# Substitutions in a minibinder against a yippee-like protein

An exposed β-strand poses two chemical problems for a binder: its backbone needs hydrogen-bond partners, and its mixture of greasy and charged side chains needs suitable neighbours. The site on Protein yippee-like from Trypanozoon offered such a strand, with aromatic and acidic residues nearby.

Target sequence: MVQRIRVLHCGVDSYGCGHCGAYFCDKSDVISRNFNGKFGKAYLVSRCFNFYFGPAEEKELMTGKHIVRDAFCSNCDSYFGWTYDFAYEDKERYKVSRFVVERQLLQAIAAGPAAGS

Starting minibinder, 71 residues: NDDQIEQLPEEMAAIVRYALALARKTGRDFRMPIREPNGISVRIKFDAKSRQLTLYFKDKDGRRFIVIVDL

Modelled complex:
Amino acid sequence: MVQRIRVLHCGVDSYGCGHCGAYFCDKSDVISRNFNGKFGKAYLVSRCFNFYFGPAEEKELMTGKHIVRDAFCSNCDSYFGWTYDFAYEDKERYKVSRFVVERQLLQAIAAGPAAGS
Amino acid sequence: NDDQIEQLPEEMAAIVRYALALARKTGRDFRMPIREPNGISVRIKFDAKSRQLTLYFKDKDGRRFIVIVDL
Repeated sequence: MVQRIRVLHCGVDSYGCGHCGAYFCDKSDVISRNFNGKFGKAYLVSRCFNFYFGPAEEKELMTGKHIVRDAFCSNCDSYFGWTYDFAYEDKERYKVSRFVVERQLLQAIAAGPAAGS
Repeated sequence: NDDQIEQLPEEMAAIVRYALALARKTGRDFRMPIREPNGISVRIKFDAKSRQLTLYFKDKDGRRFIVIVDL
């Protein structure tokens, strides 16, 4: 049988999958709101949960050549952004291992009561 | 799927691998606290009837994560 892994983070304001609500990241994990995706505004975030990657692809972006992978919700398979595996330009290497999440493909999840509080 | 585990931060992934191995080896209910020297703590619960492993993480910054694994 294939095991399934779900990560929950209660009690904080966060972003989740716009389609199914699976938790992706805390609002405090947003590094920059000055990114653009396929669907408008996007955020650079330091880490995500409940995702899987597509294949690595070399792409020529406005900021130079990169190796990227699309990111998909592990609960519902919806595309929500990408990660940077590599940046050919040194000044772009701060993005490596971080995620761009497309704001229109997210939903905000308000902090709820902490478990056992 | 170990690929899902590898998408976790490494400090969490190591503990999840350990707990999964223990659950598979014993096949019995257990609960286990672990406190790492790096300040991470976790309470592990395996419910053999439901085949569900639950890990209640607290990281060094006090963030609380719940990792749920269905075997």

All structures and effects on binding described here came from prediction, and none from a laboratory experiment.

At the start, the binder's fourth strand paired with the backbone of target Arg4, Arg6 and Leu8, while its first helix and the following loop lay against target Ile5, Phe49 and Phe51. Each design was made from, and compared with, the best one so far, called the reference.

## 1. P9S, M12I, R64Q

Binder Pro9, in the loop, rested on target Phe49, which Met12 of the second helix only grazed. Binder Arg64, on the fourth strand, made a backbone hydrogen bond to target His9. With these substitutions the modelled interface deteriorated. Gln64 met target Cys10, but neither Ser9 nor Ile12 held a contact, and binder Arg63 lost its salt bridge to target Asp26. Uncovering Phe49 may have contributed.

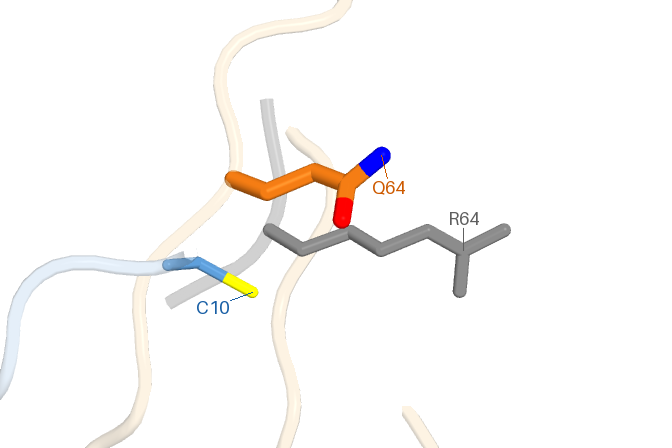
R64Q beside target Cys10, with the old side chain gray, the new one orange and the target blue. Here and below, any dashes link polar atoms that lie close in one sampled model; some don't hold up in repeat predictions, and the text doesn't count them.

## 2. Q4V, P9W

In the first helix, binder Gln4 lay against target Ile5, while Pro9 covered target Phe49. The design was predicted to bind much more weakly. Val4 kept the helix contact, but Trp9 settled on target Arg47 instead. The indole may have been too large for proline's place, and β-branched valine is a poor helix former.

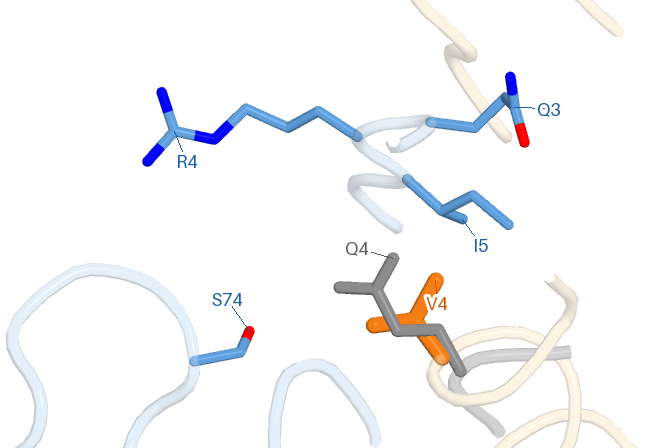
Q4V among target Gln3, Arg4, Ile5 and Ser74.

## 3. D2F, Q52T, I68V

Binder Asp2 and Gln52 brushed target Gln3 and Arg6, respectively, and binder Ile68 spanned target Arg6 and Leu8. This design came out behind in the prediction. Phe2 found target Tyr52 and Thr52 had no lasting partner. Val68 kept its backbone pairing but no longer reached Leu8, suggesting that the missing carbon mattered.

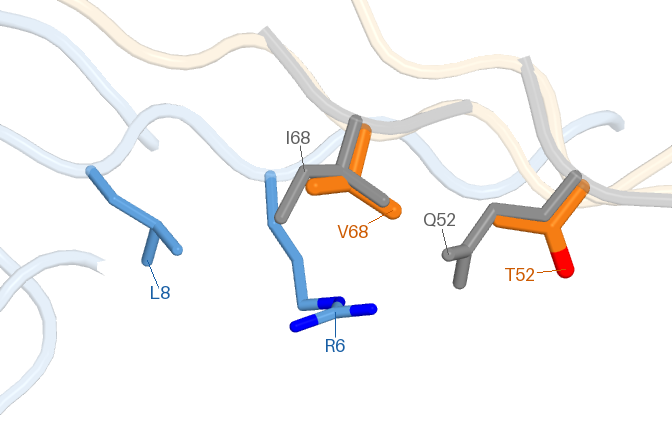
I68V and Q52T with target Arg6 and Leu8.

## 4. N1D, V42A

Binder Asn1 lightly touched target Gln3, and Val42, on the binder's second strand, had no stable target contact. Predicted binding was essentially unchanged. Neither new residue engaged the target, which fitted a peripheral role. The substitutions were not kept.

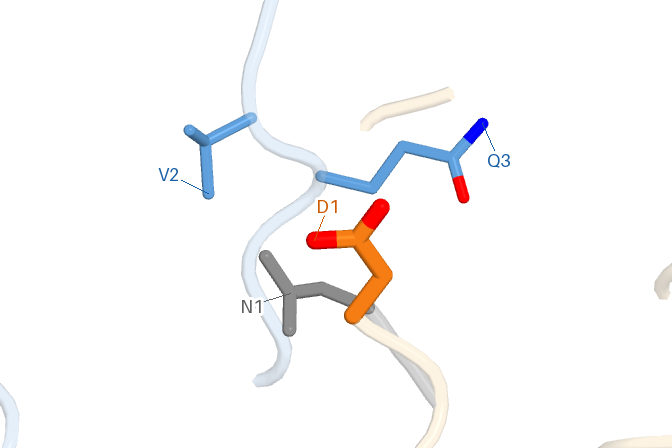
N1D near target Val2 and Gln3.

## 5. D2N, F65Q

Binder Asp2 only skimmed target Gln3, whereas binder Phe65 sat among target His9, Tyr23, Arg47 and Phe49. The design came out level in the prediction and was not adopted. Gln65 lay against target Val7 and Phe49, while Asn2 touched target Tyr52 and hydrogen-bonded to the backbone of target Phe53. Either the ring at 65 was dispensable or these gains offset its loss.

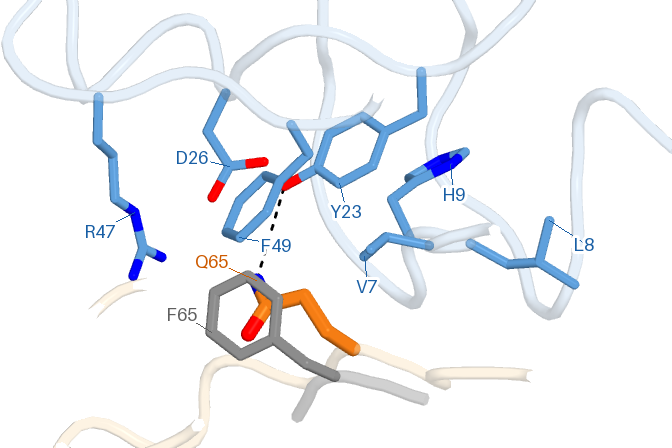
F65Q amid target Val7, His9, Tyr23, Arg47 and Phe49.

## 6. D2L, M12L, I68Y

Binder Asp2 and Met12 had marginal contacts with target Gln3 and Phe49, and Ile68 lay across target Arg6 and Leu8. The substitutions were predicted to diminish binding. Leu2 grazed target Val2, Leu12 held no contact, and Tyr68 kept isoleucine's partners. The contacts did not explain the decline.

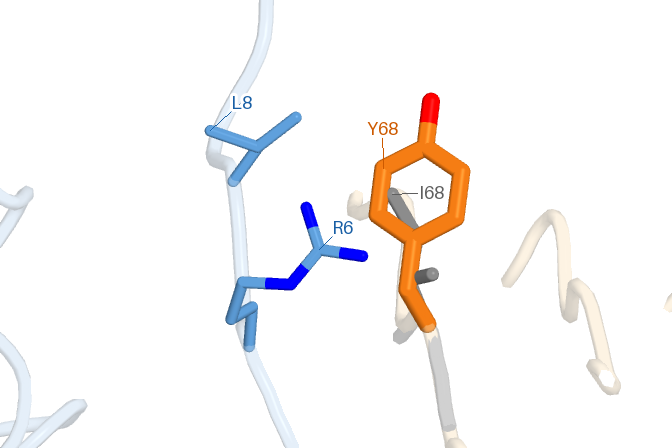
I68Y against target Arg6 and Leu8.

## 7. N1Q, P9A, R24E

Binder Asn1 and Arg24 both brushed target Gln3, and Pro9 sat on target Phe49. The modelled interface deteriorated sharply. Gln1 just reached target Arg4 and Ile5, while Ala9 and Glu24 had no steady partners. Losing proline's packing and rigidity was a plausible cause, although the charge reversal could also have mattered.

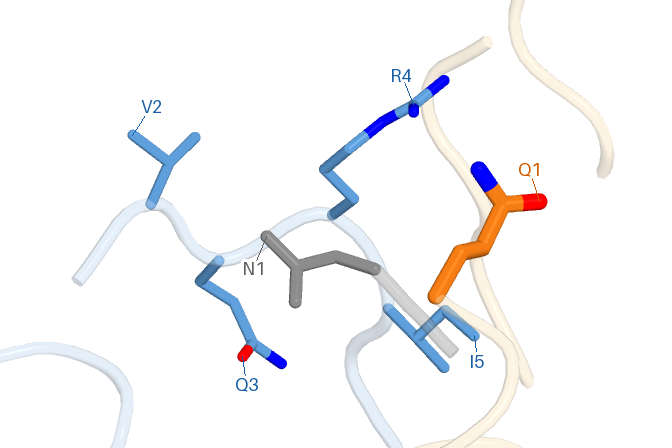
N1Q near target Val2, Gln3, Arg4 and Ile5.

## 8. Q4L, L71Q

Binder Gln4 leaned on target Ile5, while the binder's terminal Leu71 had no regular contact. The design was predicted to bind more tightly and became the reference. Leu4 stayed on target Ile5, and Gln71 grazed target Met1 and Gln3. Target Val2 gained a backbone hydrogen bond with binder Asn1 and packing from binder Leu20 and Val69, though binder Leu8 left target Phe49. Leucine probably suited both the helix and its nonpolar neighbour, but neither substitution was tested alone.

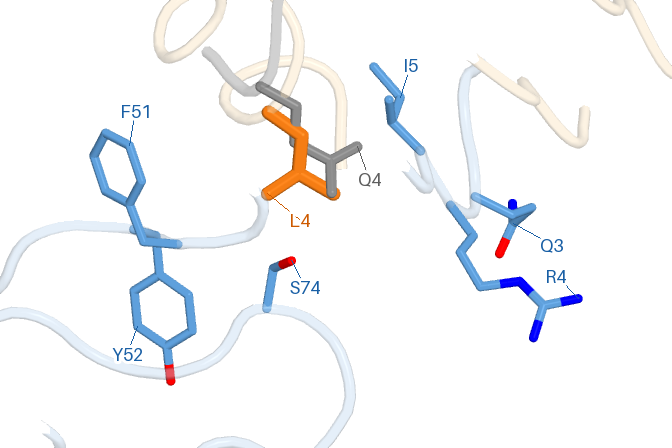
Q4L beside target Ile5, Phe51, Tyr52 and Ser74.

## 9. L4T, P9N, I68E

Three nonpolar binder contacts were involved: Leu4 on target Ile5, Pro9 on target Phe49, and Ile68 on target Arg6 and Leu8. The design fell far behind in the prediction. Thr4 kept its partner and Glu68 formed a salt bridge with Arg6, but Asn9 lost Phe49 and the hold on target Val2 loosened. The added ion pair apparently could not repay the lost nonpolar surface.

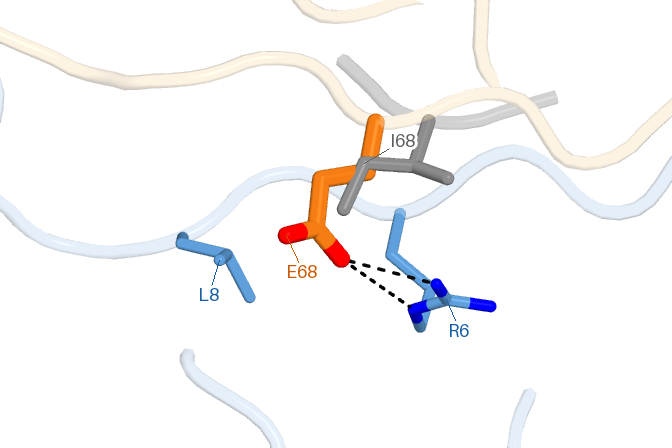
I68E with target Arg6 and Leu8.

## 10. Q52E, R63K

Binder Gln52 skimmed target Arg6. Binder Arg63 lay on target His9 and formed salt bridges with target Asp26 and Asp29, close to the like charge of target Arg47. The pair was predicted to diminish binding greatly. Glu52 remained marginal, and Lys63 kept His9 and Asp26 but lost Asp29. Binder Asn1 also lost its backbone bond to target Val2. Arginine's broad guanidinium group probably spanned the carboxylates better than lysine's amine, though its effect was not isolated.

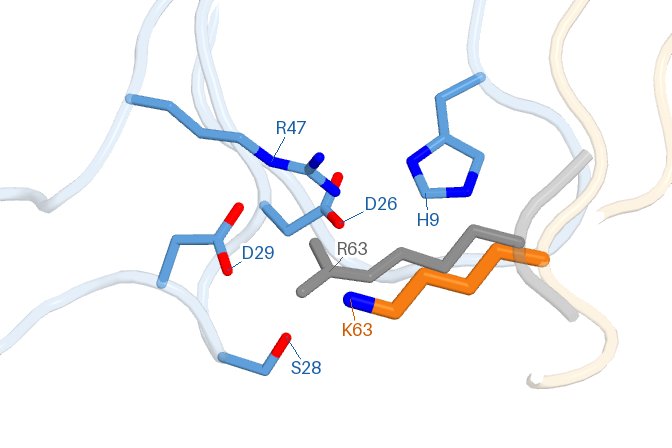
R63K among target His9, Asp26, Asp29 and Arg47.

## 11. P9L, D59I, F65N

In the reference, binder Pro9 touched target Phe49, Asp59 grazed target Arg47, and Phe65 met target His9, Tyr23 and Phe49. This design was predicted to bind far more weakly. It could not be placed reliably on the target, so its contacts were unknown. Changing two neighbours of Phe49 at once may have been responsible.

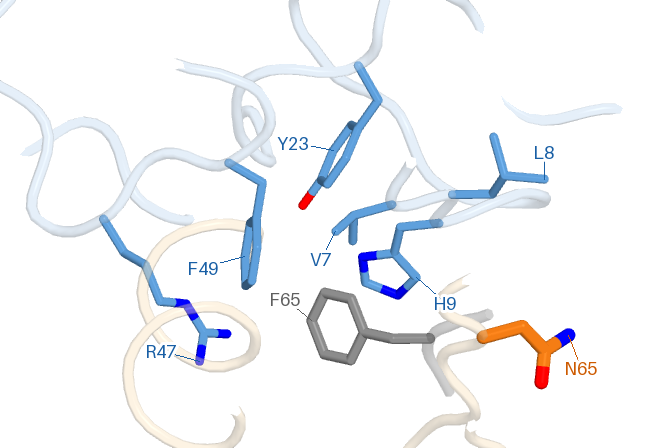
F65N laid onto the earlier design's pose, near target His9, Tyr23, Arg47 and Phe49.

## 12. N1H, L20M, I66L

Binder Asn1 and Leu20 held target Val2, and binder Ile66 met target Leu8 through both backbone and side chain. The modelled interface deteriorated markedly. Leu66 preserved those contacts, but His1 moved to target Tyr52 and Asp77, and Met20 to target Gln3. Binder Val69 also left Val2, so release of the target's N-terminus was a possible cause.

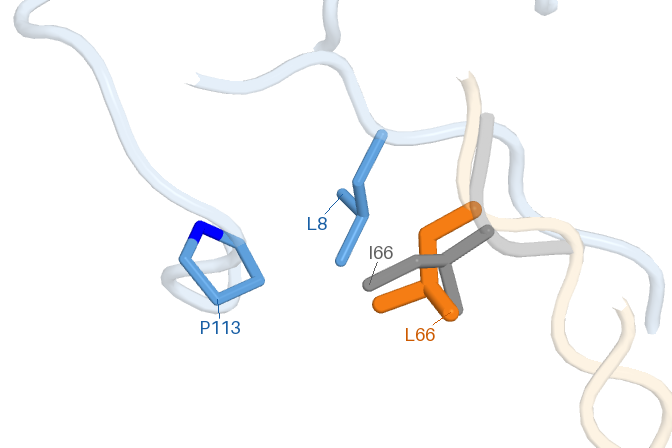
I66L with target Leu8 and Pro113.

## 13. D2T, I5V, Q7Y

Within the binder's first helix, Asp2 had no steady partner, Ile5 touched the target's own Ile5, and Gln7 lay on target Phe51 and Phe53. Predicted binding hardly moved, and the reference stood. Thr2 stayed free and Val5 kept its contact. Tyr7 added target Tyr52 and a hydrogen bond to the Phe53 backbone, gains perhaps cancelled by lost contacts with target Val2.

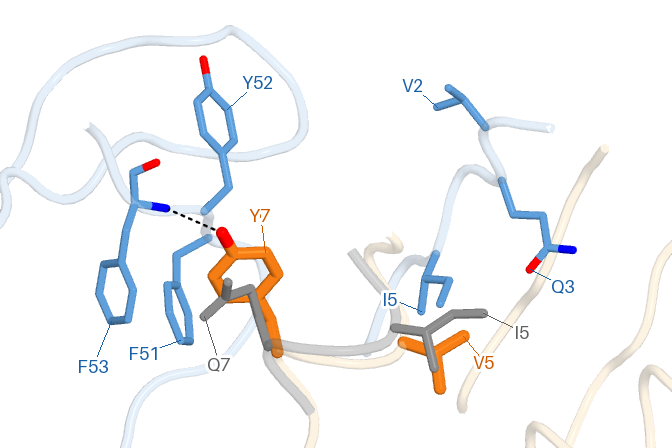
Q7Y and I5V with target Val2, Ile5, Phe51, Tyr52 and Phe53.

## 14. R28K, R64E

Binder Arg28 sat in a loop without target contact, and Arg64 only brushed target Leu8 and His9. The modelled interface held steady, and the reference was retained. Lys28 remained unengaged, while Glu64 grazed target Leu8, His9 and Cys10. Such light contact probably explained why the charge reversal was tolerated.

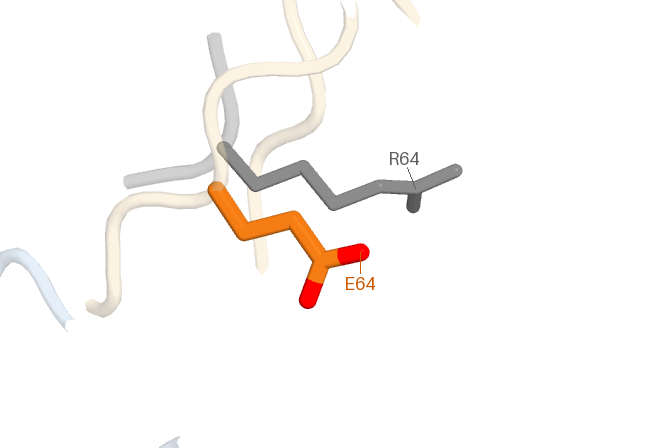
R64E, with no target residue near enough to be drawn.

## 15. Q7N, R28K, R64E

The previous two substitutions returned alongside one at binder Gln7, which rested on target Phe51 and Phe53. This design came out ahead in the prediction, and all three were carried forward. Asn7 lay against Phe51 and hydrogen-bonded to its backbone, while Lys28 and Glu64 behaved as before. Because that pair alone had been neutral, the gain pointed to Q7N. The shorter side chain presumably placed its amide well for the backbone bond.

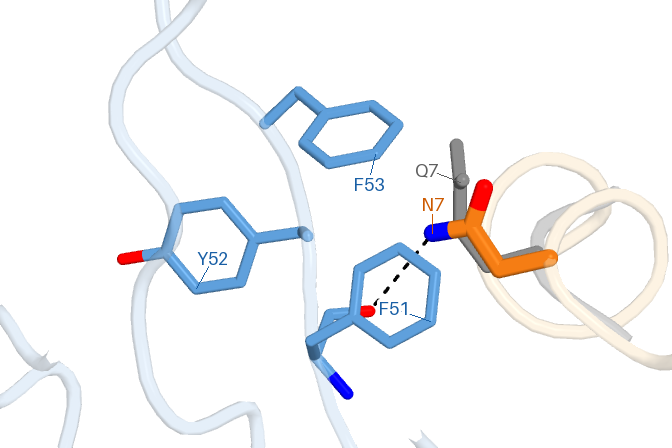
Q7N beside target Phe51, Tyr52 and Phe53.

## 16. L4I, N7Y, D70N

Binder Leu4 touched target Ile5, and Asn7 bonded to target Phe51. Binder Asp70 paired with the backbone of target Gln3 and Arg4 and formed a salt bridge with target Arg6. The design was predicted to bind more weakly. Ile4 kept its partner, and Tyr7 shifted the hydrogen bond to target Phe53. Asn70 retained only the Arg4 pairing, so the missing charge and the lost Phe51 bond were both plausible costs.

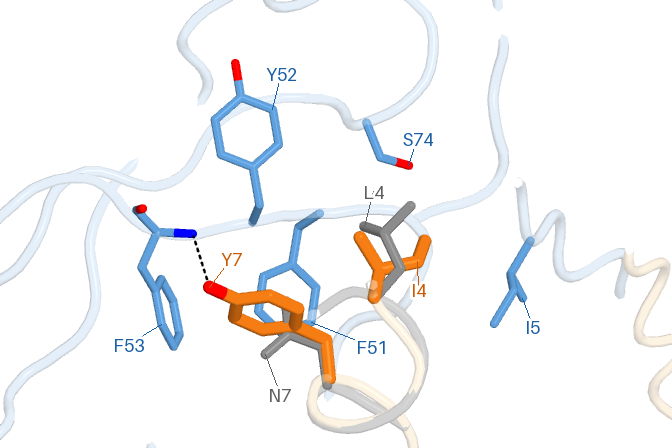
N7Y and L4I with target Ile5, Phe51, Tyr52 and Phe53.

## 17. L4T, I66M, V69L

Binder Leu4 lay on target Ile5, Ile66 on target Leu8, and Val69 on target Val2 and Ile5. The prediction put this design far behind. Thr4 and Met66 kept their partners, but Leu69 and binder Leu20 lost Val2, and binder Asp70 lost its backbone bonds to target Gln3 and Arg4. The bulkier residue at 69 may have frayed this end of the strand pairing.

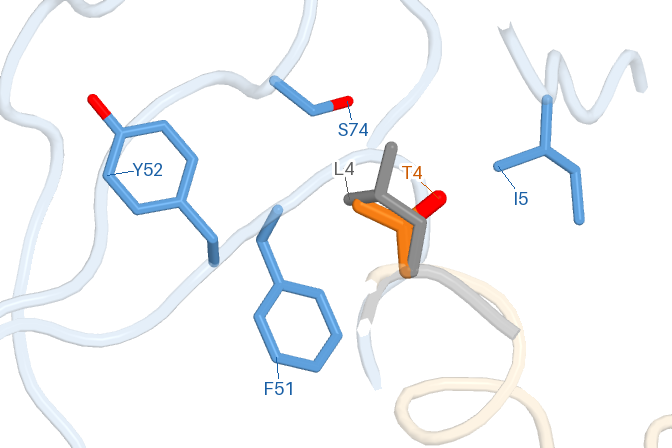
L4T near target Ile5, Phe51, Tyr52 and Ser74.

## 18. N7Q, L8R, I66F

Binder Asn7 bonded to target Phe51, binder Leu8 skimmed target Val7 and Phe49, and binder Ile66 paired with target Leu8. The substitutions were predicted to diminish binding severely, and no trustworthy arrangement of the complex emerged. Reverting position 7, adding charge beside nonpolar residues and crowding the strand with a ring could each have contributed.

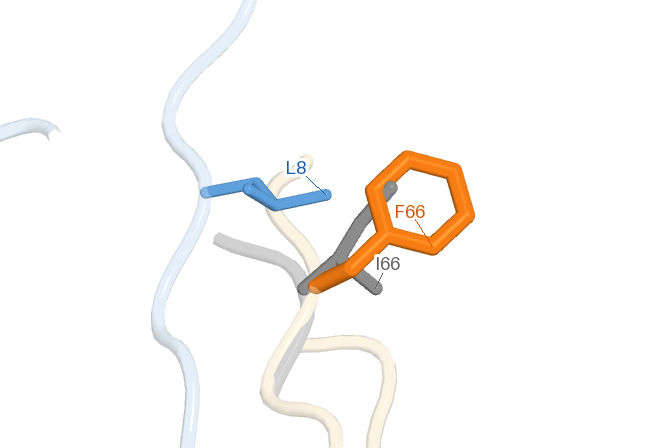
I66F laid onto the earlier design's pose, beside target Leu8.

## 19. I5Q, M12L, D59G

Binder Ile5 rested on target Ile5, Met12 grazed target Phe49, and Asp59 formed a salt bridge with target Arg47. The modelled interface deteriorated greatly. None of the new residues held a target contact, and binder Arg63 and Phe65 both left target His9. Removing a nonpolar contact and an ion pair together was the likely cost, and glycine may also have loosened the binder's third strand.

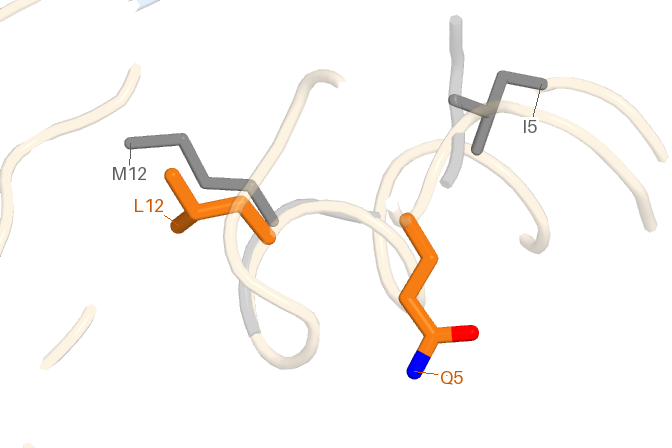
I5Q and M12L, with the old binder laid onto the new pose and no target residue near enough to be drawn.

## What this target wants from a binder

Design 15 was the best overall. It carried Q4L, Q7N, R28K, R64E and L71Q, had a confidently modelled interface, and was predicted to bind more tightly than the start.

Final sequence: NDDLIENLPEEMAAIVRYALALARKTGKDFRMPIREPNGISVRIKFDAKSRQLTLYFKDKDGREFIVIVDQ

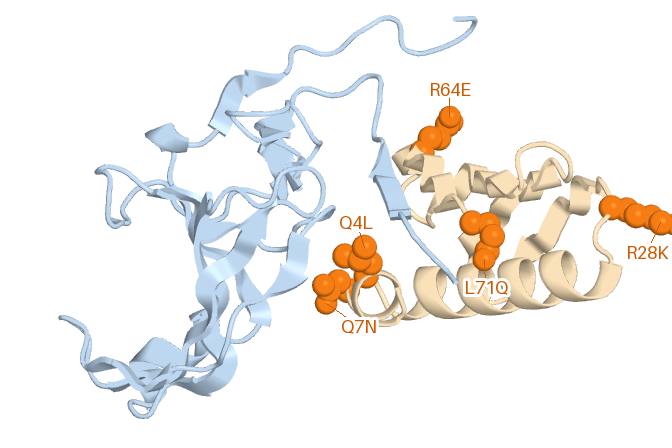
The final complex, with the target pale blue, the binder pale orange and side chains that differ from the start as orange spheres.

The predictions favored a binder strand paired through positions 66, 68 and 70 with the target backbone between Gln3 and Leu8. Along it, β-branched nonpolar side chains fared best: Ile66 and Ile68 over target Leu8, and Val69 against target Val2 and Ile5, with binder Leu20 also covering Val2. Complementary charges surrounded this core, with binder Arg63 at target Asp26 and Asp29, binder Asp59 at target Arg47, and binder Asp70 at target Arg6.

In the binder's first helix and loop, the predictions favored aliphatic Leu4 and Ile5 against target Ile5, proline at 9 against target Phe49, and a short amide at 7 for the backbone of target Phe51. Asn7 had the clearest individual support, since the other preferences rested on combined substitutions. Binder positions 28, 42 and 64 tolerated change, as did 65 in one combination.

Every design that replaced binder Pro9, Ile66 or Ile68, put a β-branched residue at 4, or removed one of those salt bridges by substitution came out behind in the prediction. New contacts seldom made up for losing the existing packing and backbone pairing.